The starting design was a minibinder of 88 residues that lay with three helices against its target, a CheW-like domain-containing protein from Anaeromyxobacter. Every structure and change in binding described here was computed, not measured.

Target sequence: MSARATLEELRAEFDAAFDAPPAGPAPAEVPLLVLRAGAGRVAVRALETGGLVACGRIEPVPSRRRELLGVTGLRGTLLPVYGLARLLGLEEGGEAPRWLLLAGGPARLGLAFGALEAYRRVPAAALEAARGGAGPLRELVRLEGAAVPVASLPALLREIGLS

Starting sequence: SRYARRLIRFLRRLIRLAEIIREELPDPEDRHFLSILIEIFRDIIRQTRRGQADYEAVRRFLKEELDVIEDFVSLYEEVIEERRRRRR

The predicted pose of the binder on its target:
């Protein structure tokens, strides 16, 4: 069976079987995506994202917002794309973005970043207030002994004006 | 539960598809991205078996990731077709 045919069967099964998920227990752990955003590492709560997609070609648009990289096409619609490092005030690493985090409700947008490094599940107690933290970078988590800032996607969306 | 069993079967098939695609893609960054997705799918299976899955969050994630997998299927198809042209 071809890869295309397998995908079509999976999509049909998804639409038919998983449309009304049952209520589940609240999870005891927090799943995190560890990203490279510019020159730095940042984690986001996976449950705050609307998904991960490949970053297509970004068409620049005139804007007063330095953080807005442009627009890209996604499945027949146009999606505004913001640089994640720029929104977080992190140094840019010079690499073209490869990936997008999808965010925002009906008015979707993409948060561009360079690399998806890891997926980690941590106890909620492992998320600590960042000393001197401000805006969306108010938390940190220790992963293999290194402190990694945890960005709040709701706070980022408020700064863009979409919350 | 029936939902849980169906979800585990679905994810195992999705993982198998992603593994087939990853084996053939030449770009190591694409391969690594697929490896992380596979890791996430496997973690969802584990949480589902333990009765600890957040099914609504899983559904939202998988809805988008099926579209991502479709993009990788398209890339996979291009790689396979290019190899056929070179073997003439």
């Amino acid at each position: 069976m071809s890869a295309r045919a397998t995908l079509e069967e999976l999509r049909a099964e998804f639409d038919a079987a998983f449309d009304a998920p049952p209520a589940g227990p609240a999870p005891a752990e927090v799943p995190l995506l560890v990203l490279r955003a510019g020159a730095g590492r940042v984690a986001v709560r996976a449950l705050e994202t609307g998904g991960l997609v490949a970053c297509g070609r970004i068409e620049p648009v005139p804007s007063r917002r330095r953080e807005l990289l442009g627009v890209t096409g996604l499945r027949g619609t146009l999606l505004p794309v913001y640089g994640l490092a720029r929104l977080l005030g992190l140094e840019e690493g010079g690499e073209a973005p490869r990936w997008l985090l999808l965010a925002g409700g009906p008015a979707r947008l993409g948060l561009a970043f360079g690399a998806l490094e890891a997926y980690r599940r941590v106890p909620a107690a492992a998320l600590e207030a960042a000393r001197g933290g401000a805006g969306p970078l108010r938390e940190l988590v220790r992963l293999e002994g290194a402190a990694v800032p945890v960005a709040s996607l709701p706070a980022l969306l408020r700064e863009i004006g979409l919350s | 539960s029936r939902y849980a069993r169906r979800l585990i079967r679905f994810l195992r098939r999705l993982i198998r598809l992603a593994e087939i695609i990853r084996e053939e893609l030449p770009d190591p960054e694409d391969r690594h991205f697929l490896s992380i997705l596979i890791e996430i799918f496997r973690d969802i299976i584990r949480q589902t078996r333990r009765g600890q899955a957040d099914y609504e969050a899983v559904r939202r994630f998988l809805k988008e990731e099926l579209d991502v997998i479709e993009d990788f299927v398209s890339l996979y198809e291009e790689v396979i077709e290019e190899r056929r042209r070179r073997r003439r």

The binder's first helix rested on the target's N-terminal segment, around Leu10, Phe14 and Phe18. Its second crossed the strands bearing target Trp99, Leu116 and Tyr119. Its third ran between these regions, presenting carboxylates to target Arg4, Arg11, Arg75 and Arg108. Each trial modified the best design so far, called the reference, and was judged against it.

## Trial 1: Glu29Pro and Glu65Gln

Binder Glu29, in the second helix, formed a salt bridge with target Arg98, while Glu65, in the third, hydrogen-bonded to the backbone of target Leu52. In comparison to the reference, the binder carrying both replacements showed essentially no change in predicted affinity.

Pro29 still leaned on the arginine, and Gln65 only grazed target Gly51 and Leu52. Neither polar contact seemed essential in this pose. The starting design remained the reference.

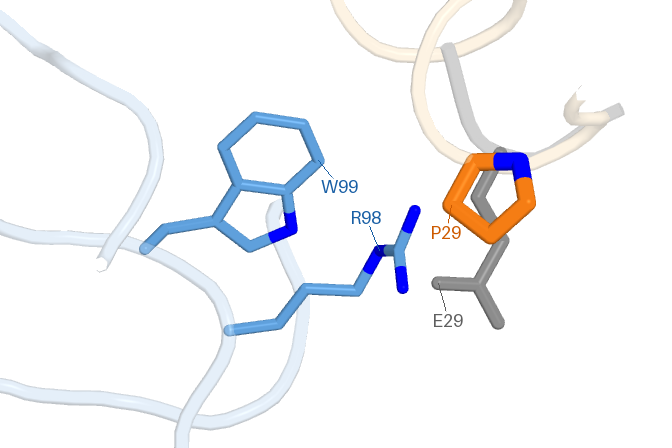
Glu29Pro beside target Arg98 and Trp99, with the old side chain gray, the new one orange and target residues blue. Here and below, any dashes link polar atoms that lie close in one sampled model; the text counts only contacts that most of the models share.

## Trial 2: Ala57Arg, Arg59Ser and Phe61Tyr

In the binder's third helix, Ala57 touched target Leu47, Arg59 lay against target Phe14, Asp19 and Pro21, and Phe61 had no steady partner. On evaluation, this variant was predicted to bind more weakly than the reference.

Arg57 stayed on target Leu47 and Tyr61 remained unengaged. Ser59 kept a hydrogen bond to the backbone of target Phe18 but no longer reached Phe14 or Asp19, so lost packing may have contributed. The replacements were dropped.

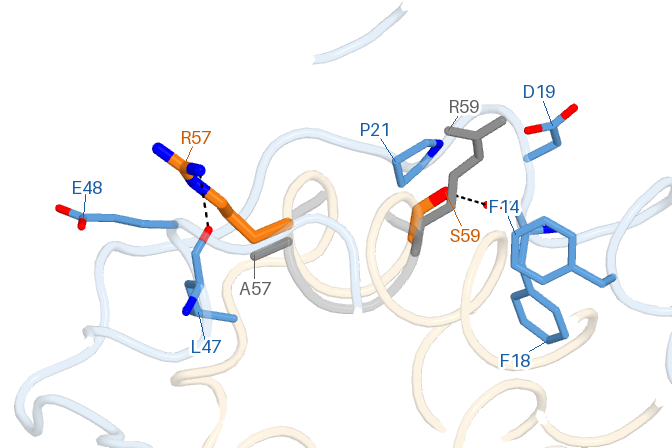
Arg59Ser and Ala57Arg with target Phe14, Phe18, Asp19, Pro21 and Leu47.

## Trial 3: Phe10Asp, Arg59Tyr and Glu77Arg

Binder Phe10, in the first helix, nestled among target Leu10, Glu13, Phe14 and Phe18. Binder Arg59 also touched Phe14, and Glu77, in the third helix, paired with target Arg4. The resulting binder was computed to be tighter than the reference.

Asp10 retained contact with target Leu10 and Phe14, and Tyr59 settled on Phe14. The contacts did not explain the gain, since Asp10 now lay near target Glu13 and Arg77 near target Arg4, both pairings of like charges. All three replacements passed into the new reference.

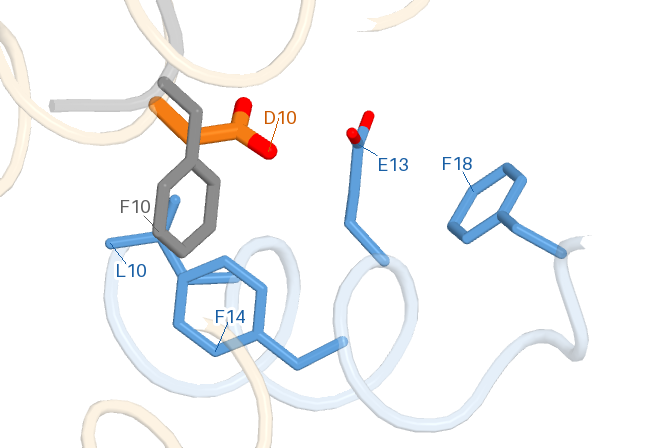
Phe10Asp with target Leu10, Glu13, Phe14 and Phe18.

## Trial 4: Leu14Pro and Arg77Asn

Binder Leu14, in the first helix, touched target Leu10, and binder Arg77 faced the like charge of target Arg4. Predicted affinity after these replacements stood far above that of the reference.

Neither new residue had a steady partner, but the binder shifted. Its Ala57, Glu64 and Glu65 gained contacts with target Leu47, Val53 and Gly51, respectively. Proline, which disrupts helical hydrogen bonding, may have helped reseat the first helix, while asparagine removed a repulsion. Their contributions could not be separated, and this variant became the reference.

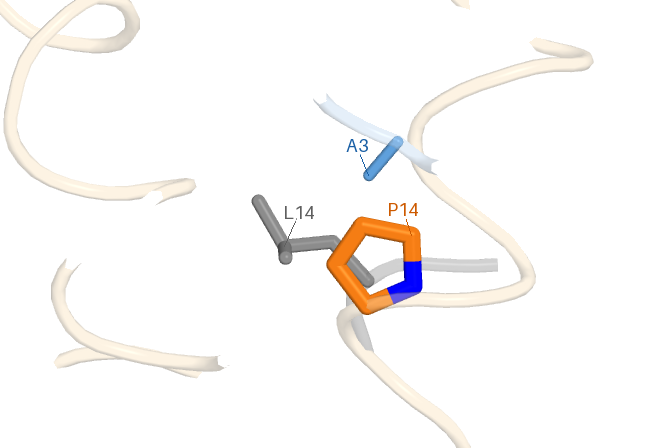
Leu14Pro near target Ala3, with the old binder laid onto the new pose.

## Trial 5: Asp10Phe and Asp67Asn

Binder Asp10 now touched target Thr6, while Asp67, in the third helix, bridged to target Arg4 and rested on Arg75. Benchmarked against the reference, the variant ranked far lower for predicted binding.

Phe10 returned to target Leu10, Glu13, Phe14 and Phe18, and Asn67 hydrogen-bonded to target Arg11 and Arg75. The binder moved, its Tyr3 returning to target Phe18 and Pro21. The aromatic ring may have drawn the first helix back toward its earlier, less favorable seat. Neither replacement was kept.

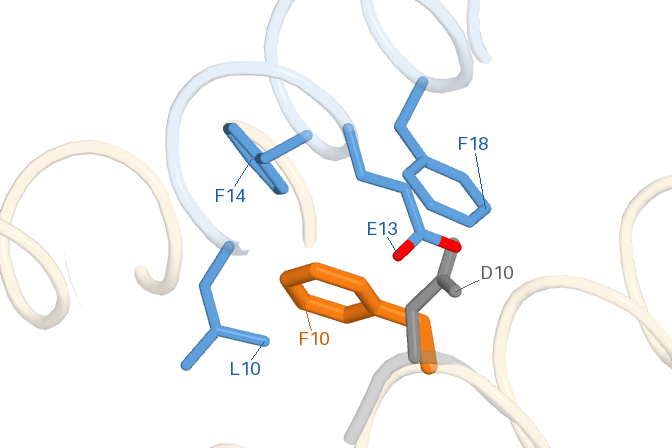
Asp10Phe with target Leu10, Glu13, Phe14 and Phe18, the old binder overlaid on the new pose.

## Trial 6: Asp10Phe, Ile36Leu and Phe61Tyr

Binder Asp10 lay on target Thr6, Ile36 of the second helix on the target strand from Leu116 to Ala118, and Phe61 on target Gly51 and Leu52. Compared with the reference, this combination showed a large predicted loss of affinity.

Phe10 again took its original site, Leu36 reached target Tyr119, and Tyr61 moved to target Leu47. The second helix lost its links to target Arg98 and the Glu117 backbone, suggesting a wider disturbance. The reference was retained.

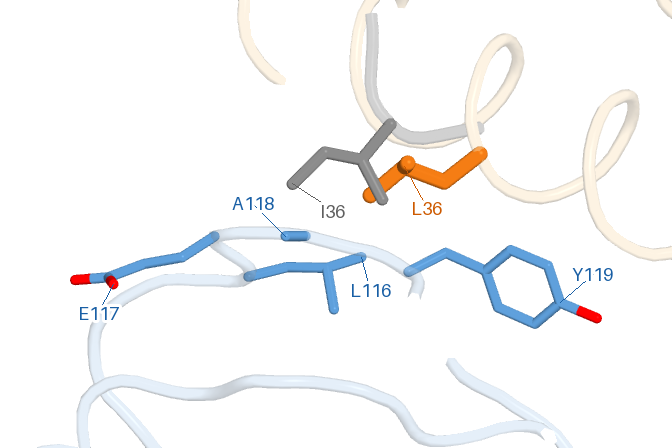
Ile36Leu against target Leu116, Glu117, Ala118 and Tyr119.

## Trial 7: Glu29Val and Asp30Tyr

Both acids of the binder's second helix met target Arg98, Glu29 by packing and Asp30 through a salt bridge. The variant was predicted to bind more weakly than the reference.

In a shifted pose, both new side chains touched target Trp99, and Val29 stayed on Arg98. The added nonpolar contact apparently did not repay the lost charge pairing, and the replacements were discarded.

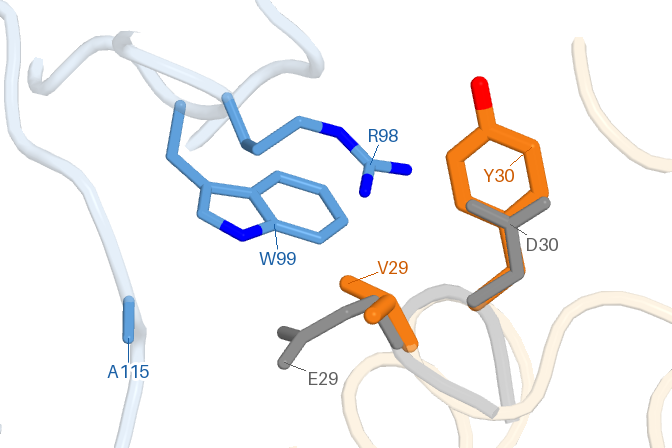
Glu29Val and Asp30Tyr near target Arg98, Trp99 and Ala115.

## Trial 8: Glu29Asp and Asp67Asn

Binder Glu29 leaned on target Arg98, and binder Asp67 engaged target Arg4 and Arg75. The modelled binding came out about on par with that of the reference, which stayed in place.

The pose shifted, with Asp29 only brushing target Arg98 and Trp99, and Asn67 resting on Arg75 without the bridge to Arg4. That bridge thus appeared dispensable, which pointed to Phe10 as the likelier liability in trial 5.

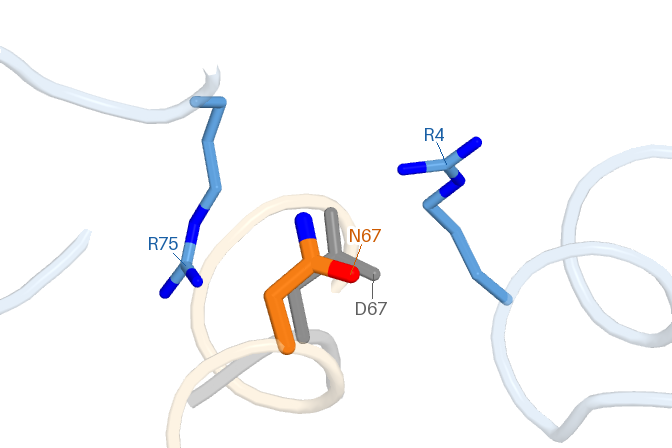
Asp67Asn with target Arg4 and Arg75.

## Trial 9: Arg6Asp, Asp10Phe and Glu65Gln

In the binder's first helix, Arg6 paired with target Glu13 and Asp10 touched target Thr6. Binder Glu65 lay on target Gly51 and Leu52. Affinity after these replacements was predicted to stand far below that of the reference.

Asp6 gave up the salt bridge and moved to target Phe18, Phe10 resumed its old contacts, and Gln65 kept the hydrogen bond to the target Leu52 backbone. The first helix had again slid back, a plausible cause of the loss. Nothing was carried forward.

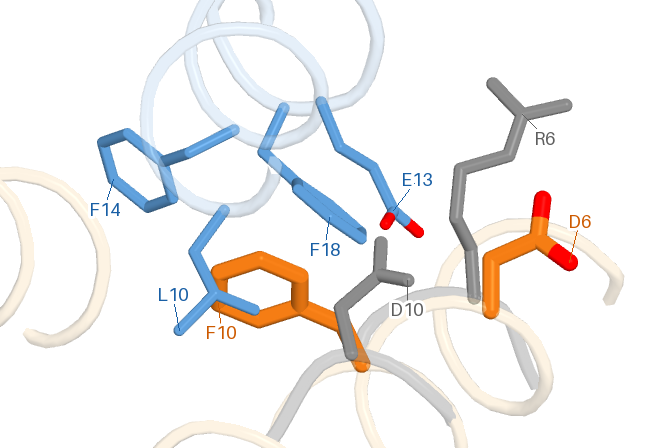
Asp10Phe and Arg6Asp with target Leu10, Glu13, Phe14 and Phe18, the old binder overlaid on the new pose.

## Trial 10: Ile36Leu, Gln47Asp and Glu65Gln

Binder Ile36 covered target Leu116 to Ala118, Gln47 of the same helix touched target Arg121, and Glu65 engaged target Gly51 and Leu52. Set against the reference, the variant ranked far lower in computed binding and was rejected.

Gln65 preserved its contacts and Asp47 gained a salt bridge to target Arg121, but binder Arg46 also approached that arginine as the pose shifted. Leu36 traded target Glu117 for Tyr119, as in trial 6. Isoleucine's branching may fit this strand better, although it was never tested alone.

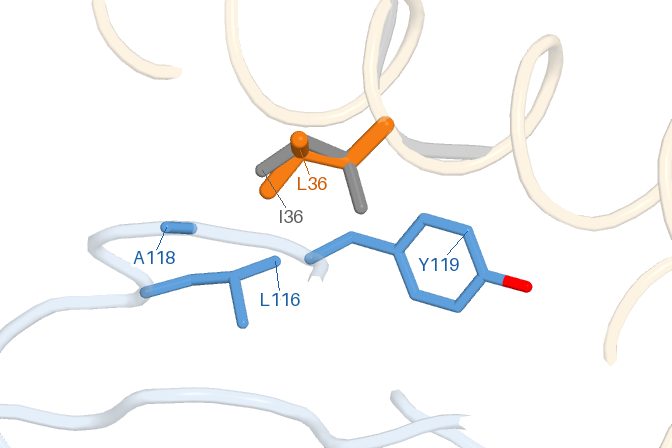
Ile36Leu with target Leu116, Ala118 and Tyr119, the old binder overlaid on the new pose.

## Trial 11: Leu62Glu, Glu64Gln and Asp67Glu

In the binder's third helix, Leu62 grazed target Leu7, Glu64 bridged target Arg75 and Arg108, and Asp67 paired with target Arg4. Relative to the reference, the binder carrying these replacements showed a large drop in predicted affinity.

The pose shifted, leaving Glu62 without a steady partner and Glu67 paired with target Arg75. Gln64 hydrogen-bonded to target Arg108 but lost both salt bridges and its contact with Val53. A neutral amide probably served this basic site less well than a carboxylate. The reference stood.

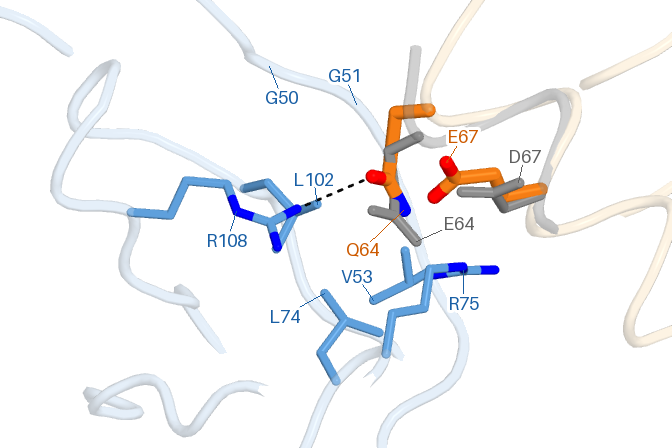
Glu64Gln and Asp67Glu with target Val53, Arg75, Leu102 and Arg108, the old binder overlaid on the new pose.

## Trial 12: Phe33Leu and Asp67Asn

Binder Phe33, in the second helix, spanned target Leu52, Trp99 and Leu116, while Asp67 met target Arg4 and Arg75. This binder was predicted to bind far more weakly than the reference and was set aside.

In the altered pose, Leu33 reached only target Trp99 and Asn67 only Arg75. Because Asp67Asn had been tolerated in trial 8, the likelier cause was poorer coverage of the hydrophobic patch by leucine.

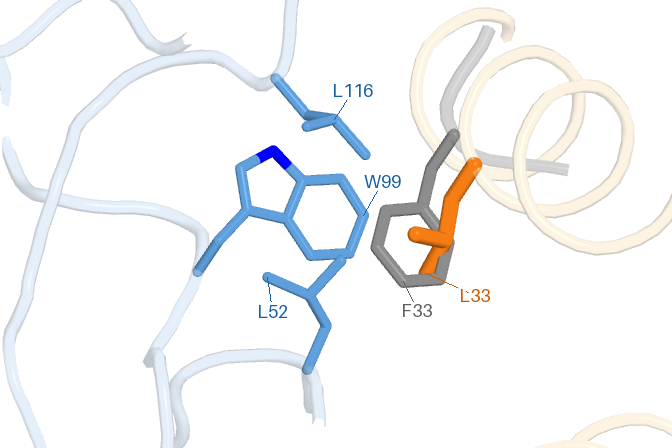
Phe33Leu with target Leu52, Trp99 and Leu116.

## Trial 13: Glu39Phe, Ile40Val and Leu66Trp

In the binder's second helix, Glu39 skimmed target Tyr119 and Ile40 rested on it. Leu66, in the third, touched target Leu7. The calculation rated this variant far looser than the reference, and it was not kept.

No reliable placement emerged, so new contacts could not be assigned. Crowding of the target's N-terminal helix by tryptophan was one possibility.

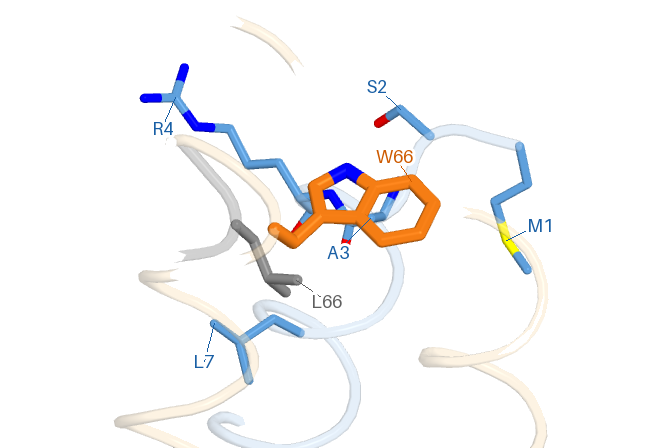
Leu66Trp near target Ala3, Arg4 and Leu7, with the variant laid onto the earlier design's pose.

## Trial 14: Asp10Phe and Tyr59Arg

Binder Asp10 touched target Thr6, and binder Tyr59 both lay against and hydrogen-bonded to target Arg11. With the two starting residues restored, predicted affinity stood far below that of the reference.

Phe10 regained its original partners, and Arg59 turned to target Asp19 and Pro21. The binder seemed to have slipped toward its starting arrangement, giving up tyrosine's hold on Arg11. Both replacements were dropped.

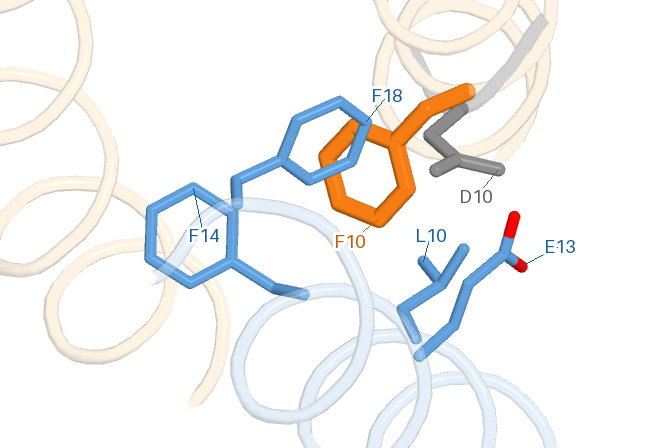
Asp10Phe among target Leu10, Glu13, Phe14 and Phe18, the old binder overlaid on the new pose.

## Trial 15: Phe33Tyr and Glu65Asp

Binder Phe33 and Glu65 converged on target Leu52, the first by packing and the second also through a hydrogen bond to its backbone. Benchmarked against the reference, the variant ranked far lower for predicted binding and was discarded.

Tyr33 kept the ring's contacts and added a hydrogen bond to that backbone. Asp65 kept its hydrogen bond but no longer packed on target Gly51 and Leu52. The shorter acid, or the cost of burying a hydroxyl, may have been responsible.

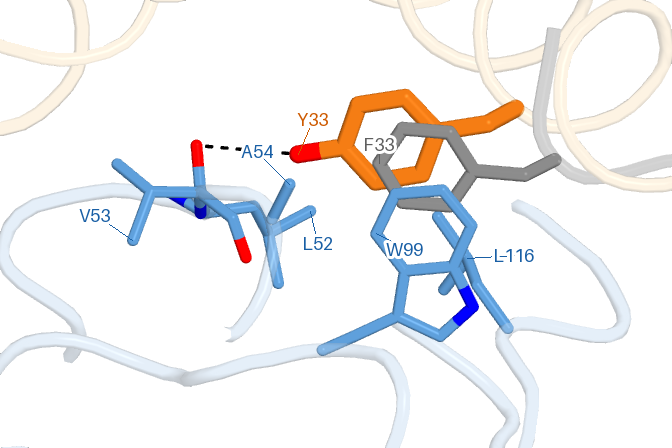
Phe33Tyr with target Leu52, Val53, Trp99 and Leu116.

## Trial 16: Asp10Phe and Asp30Val

Binder Asp10 sat on target Thr6, and binder Asp30 paired with target Arg98. In comparison to the reference, the variant showed a large loss of computed affinity.

Val30 made only glancing contact with target Arg98 and Trp99, while Phe10 and binder Tyr3 returned to target Phe18. The lost salt bridge and the displaced first helix could each have contributed. The reference was unchanged.

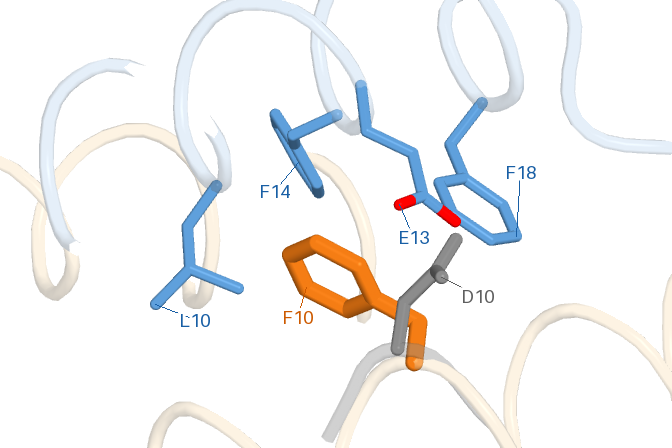
Asp10Phe beside target Leu10, Glu13, Phe14 and Phe18, the old binder overlaid on the new pose.

## Trial 17: His32Phe and Leu66Ile

Binder His32, in the second helix, hydrogen-bonded to the backbone of target Glu117, and Leu66 touched target Leu7. On evaluation, the variant was expected to bind far more weakly than the reference, which was retained.

Phe32 rested on target Glu117 but had no polar group to keep the bond. Ile66 moved to target Arg11 and Phe14 as the binder shifted. Either change could have unsettled the fit.

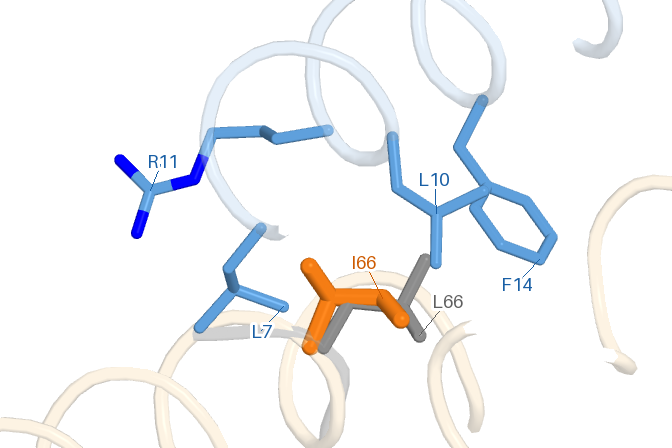
Leu66Ile with target Leu7, Leu10, Arg11 and Phe14, the old binder overlaid on the new pose.

## Trial 18: Tyr3Ser, Glu29Ala and Phe33Ala

Binder Tyr3 lay on target Glu13 and Phe14, Glu29 on target Arg98, and Phe33 across target Leu52, Trp99 and Leu116. The resulting binder was modelled as far looser than the reference and was not adopted.

In a shifted pose, Ser3 had no steady partner, Ala29 scarcely reached target Arg98, and Ala33 touched only target Trp99. Position 29 had tolerated change before, so removal of the aromatic rings probably mattered more.

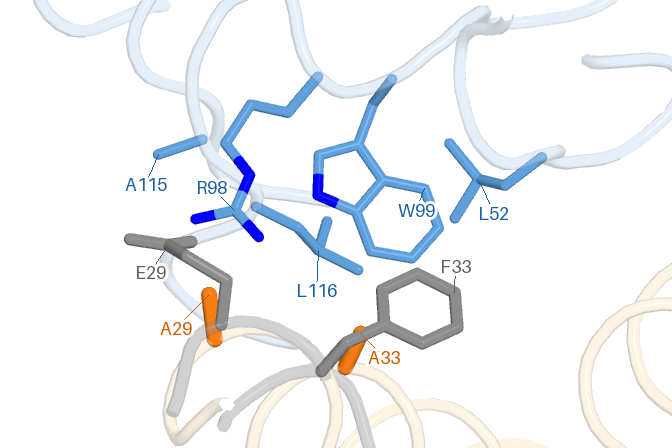
Phe33Ala and Glu29Ala with target Leu52, Arg98, Trp99 and Leu116.

## The resulting design

The best design came from trial 4 and differed from the start by Phe10Asp, Leu14Pro, Arg59Tyr and Glu77Asn. Its interface was confidently modelled, and its predicted binding was far stronger than the starting design's.

Final sequence: SRYARRLIRDLRRPIRLAEIIREELPDPEDRHFLSILIEIFRDIIRQTRRGQADYEAVYRFLKEELDVIEDFVSLYNEVIEERRRRRR

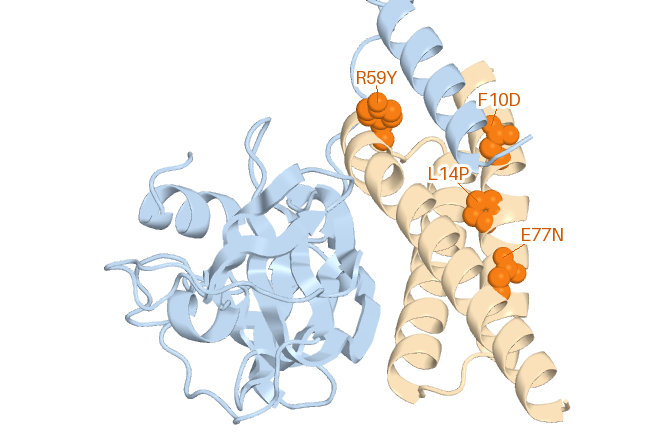
The whole final complex, with the target pale blue, the binder pale orange and side chains that differ from the start as orange spheres.

Although no replacement was tested alone, the predictions favored a close nonpolar fit to the target's strands: phenylalanine at binder position 33 over target Leu52, Trp99 and Leu116, with isoleucine at 36 beside it. Around this core they favored carboxylates at binder position 30 for target Arg98 and at 64 for target Arg75 and Arg108, and histidine at 32 for the target Glu117 backbone. Against the target's N-terminal helix, the preferred binder carried Tyr3, Tyr59 and Leu66, together with Asp10, Pro14 and a neutral Asn77. Binder positions 29 and 67 tolerated some change.

The predictions weighed against shrinking or hydroxylating binder Phe33, removing the charges at 30 and 64, and, most consistently, restoring phenylalanine at position 10. That ring made more local contacts than aspartate, yet every variant that regained it shifted and was predicted to bind far more weakly. The favored side chains were those that suited the seating of the whole binder.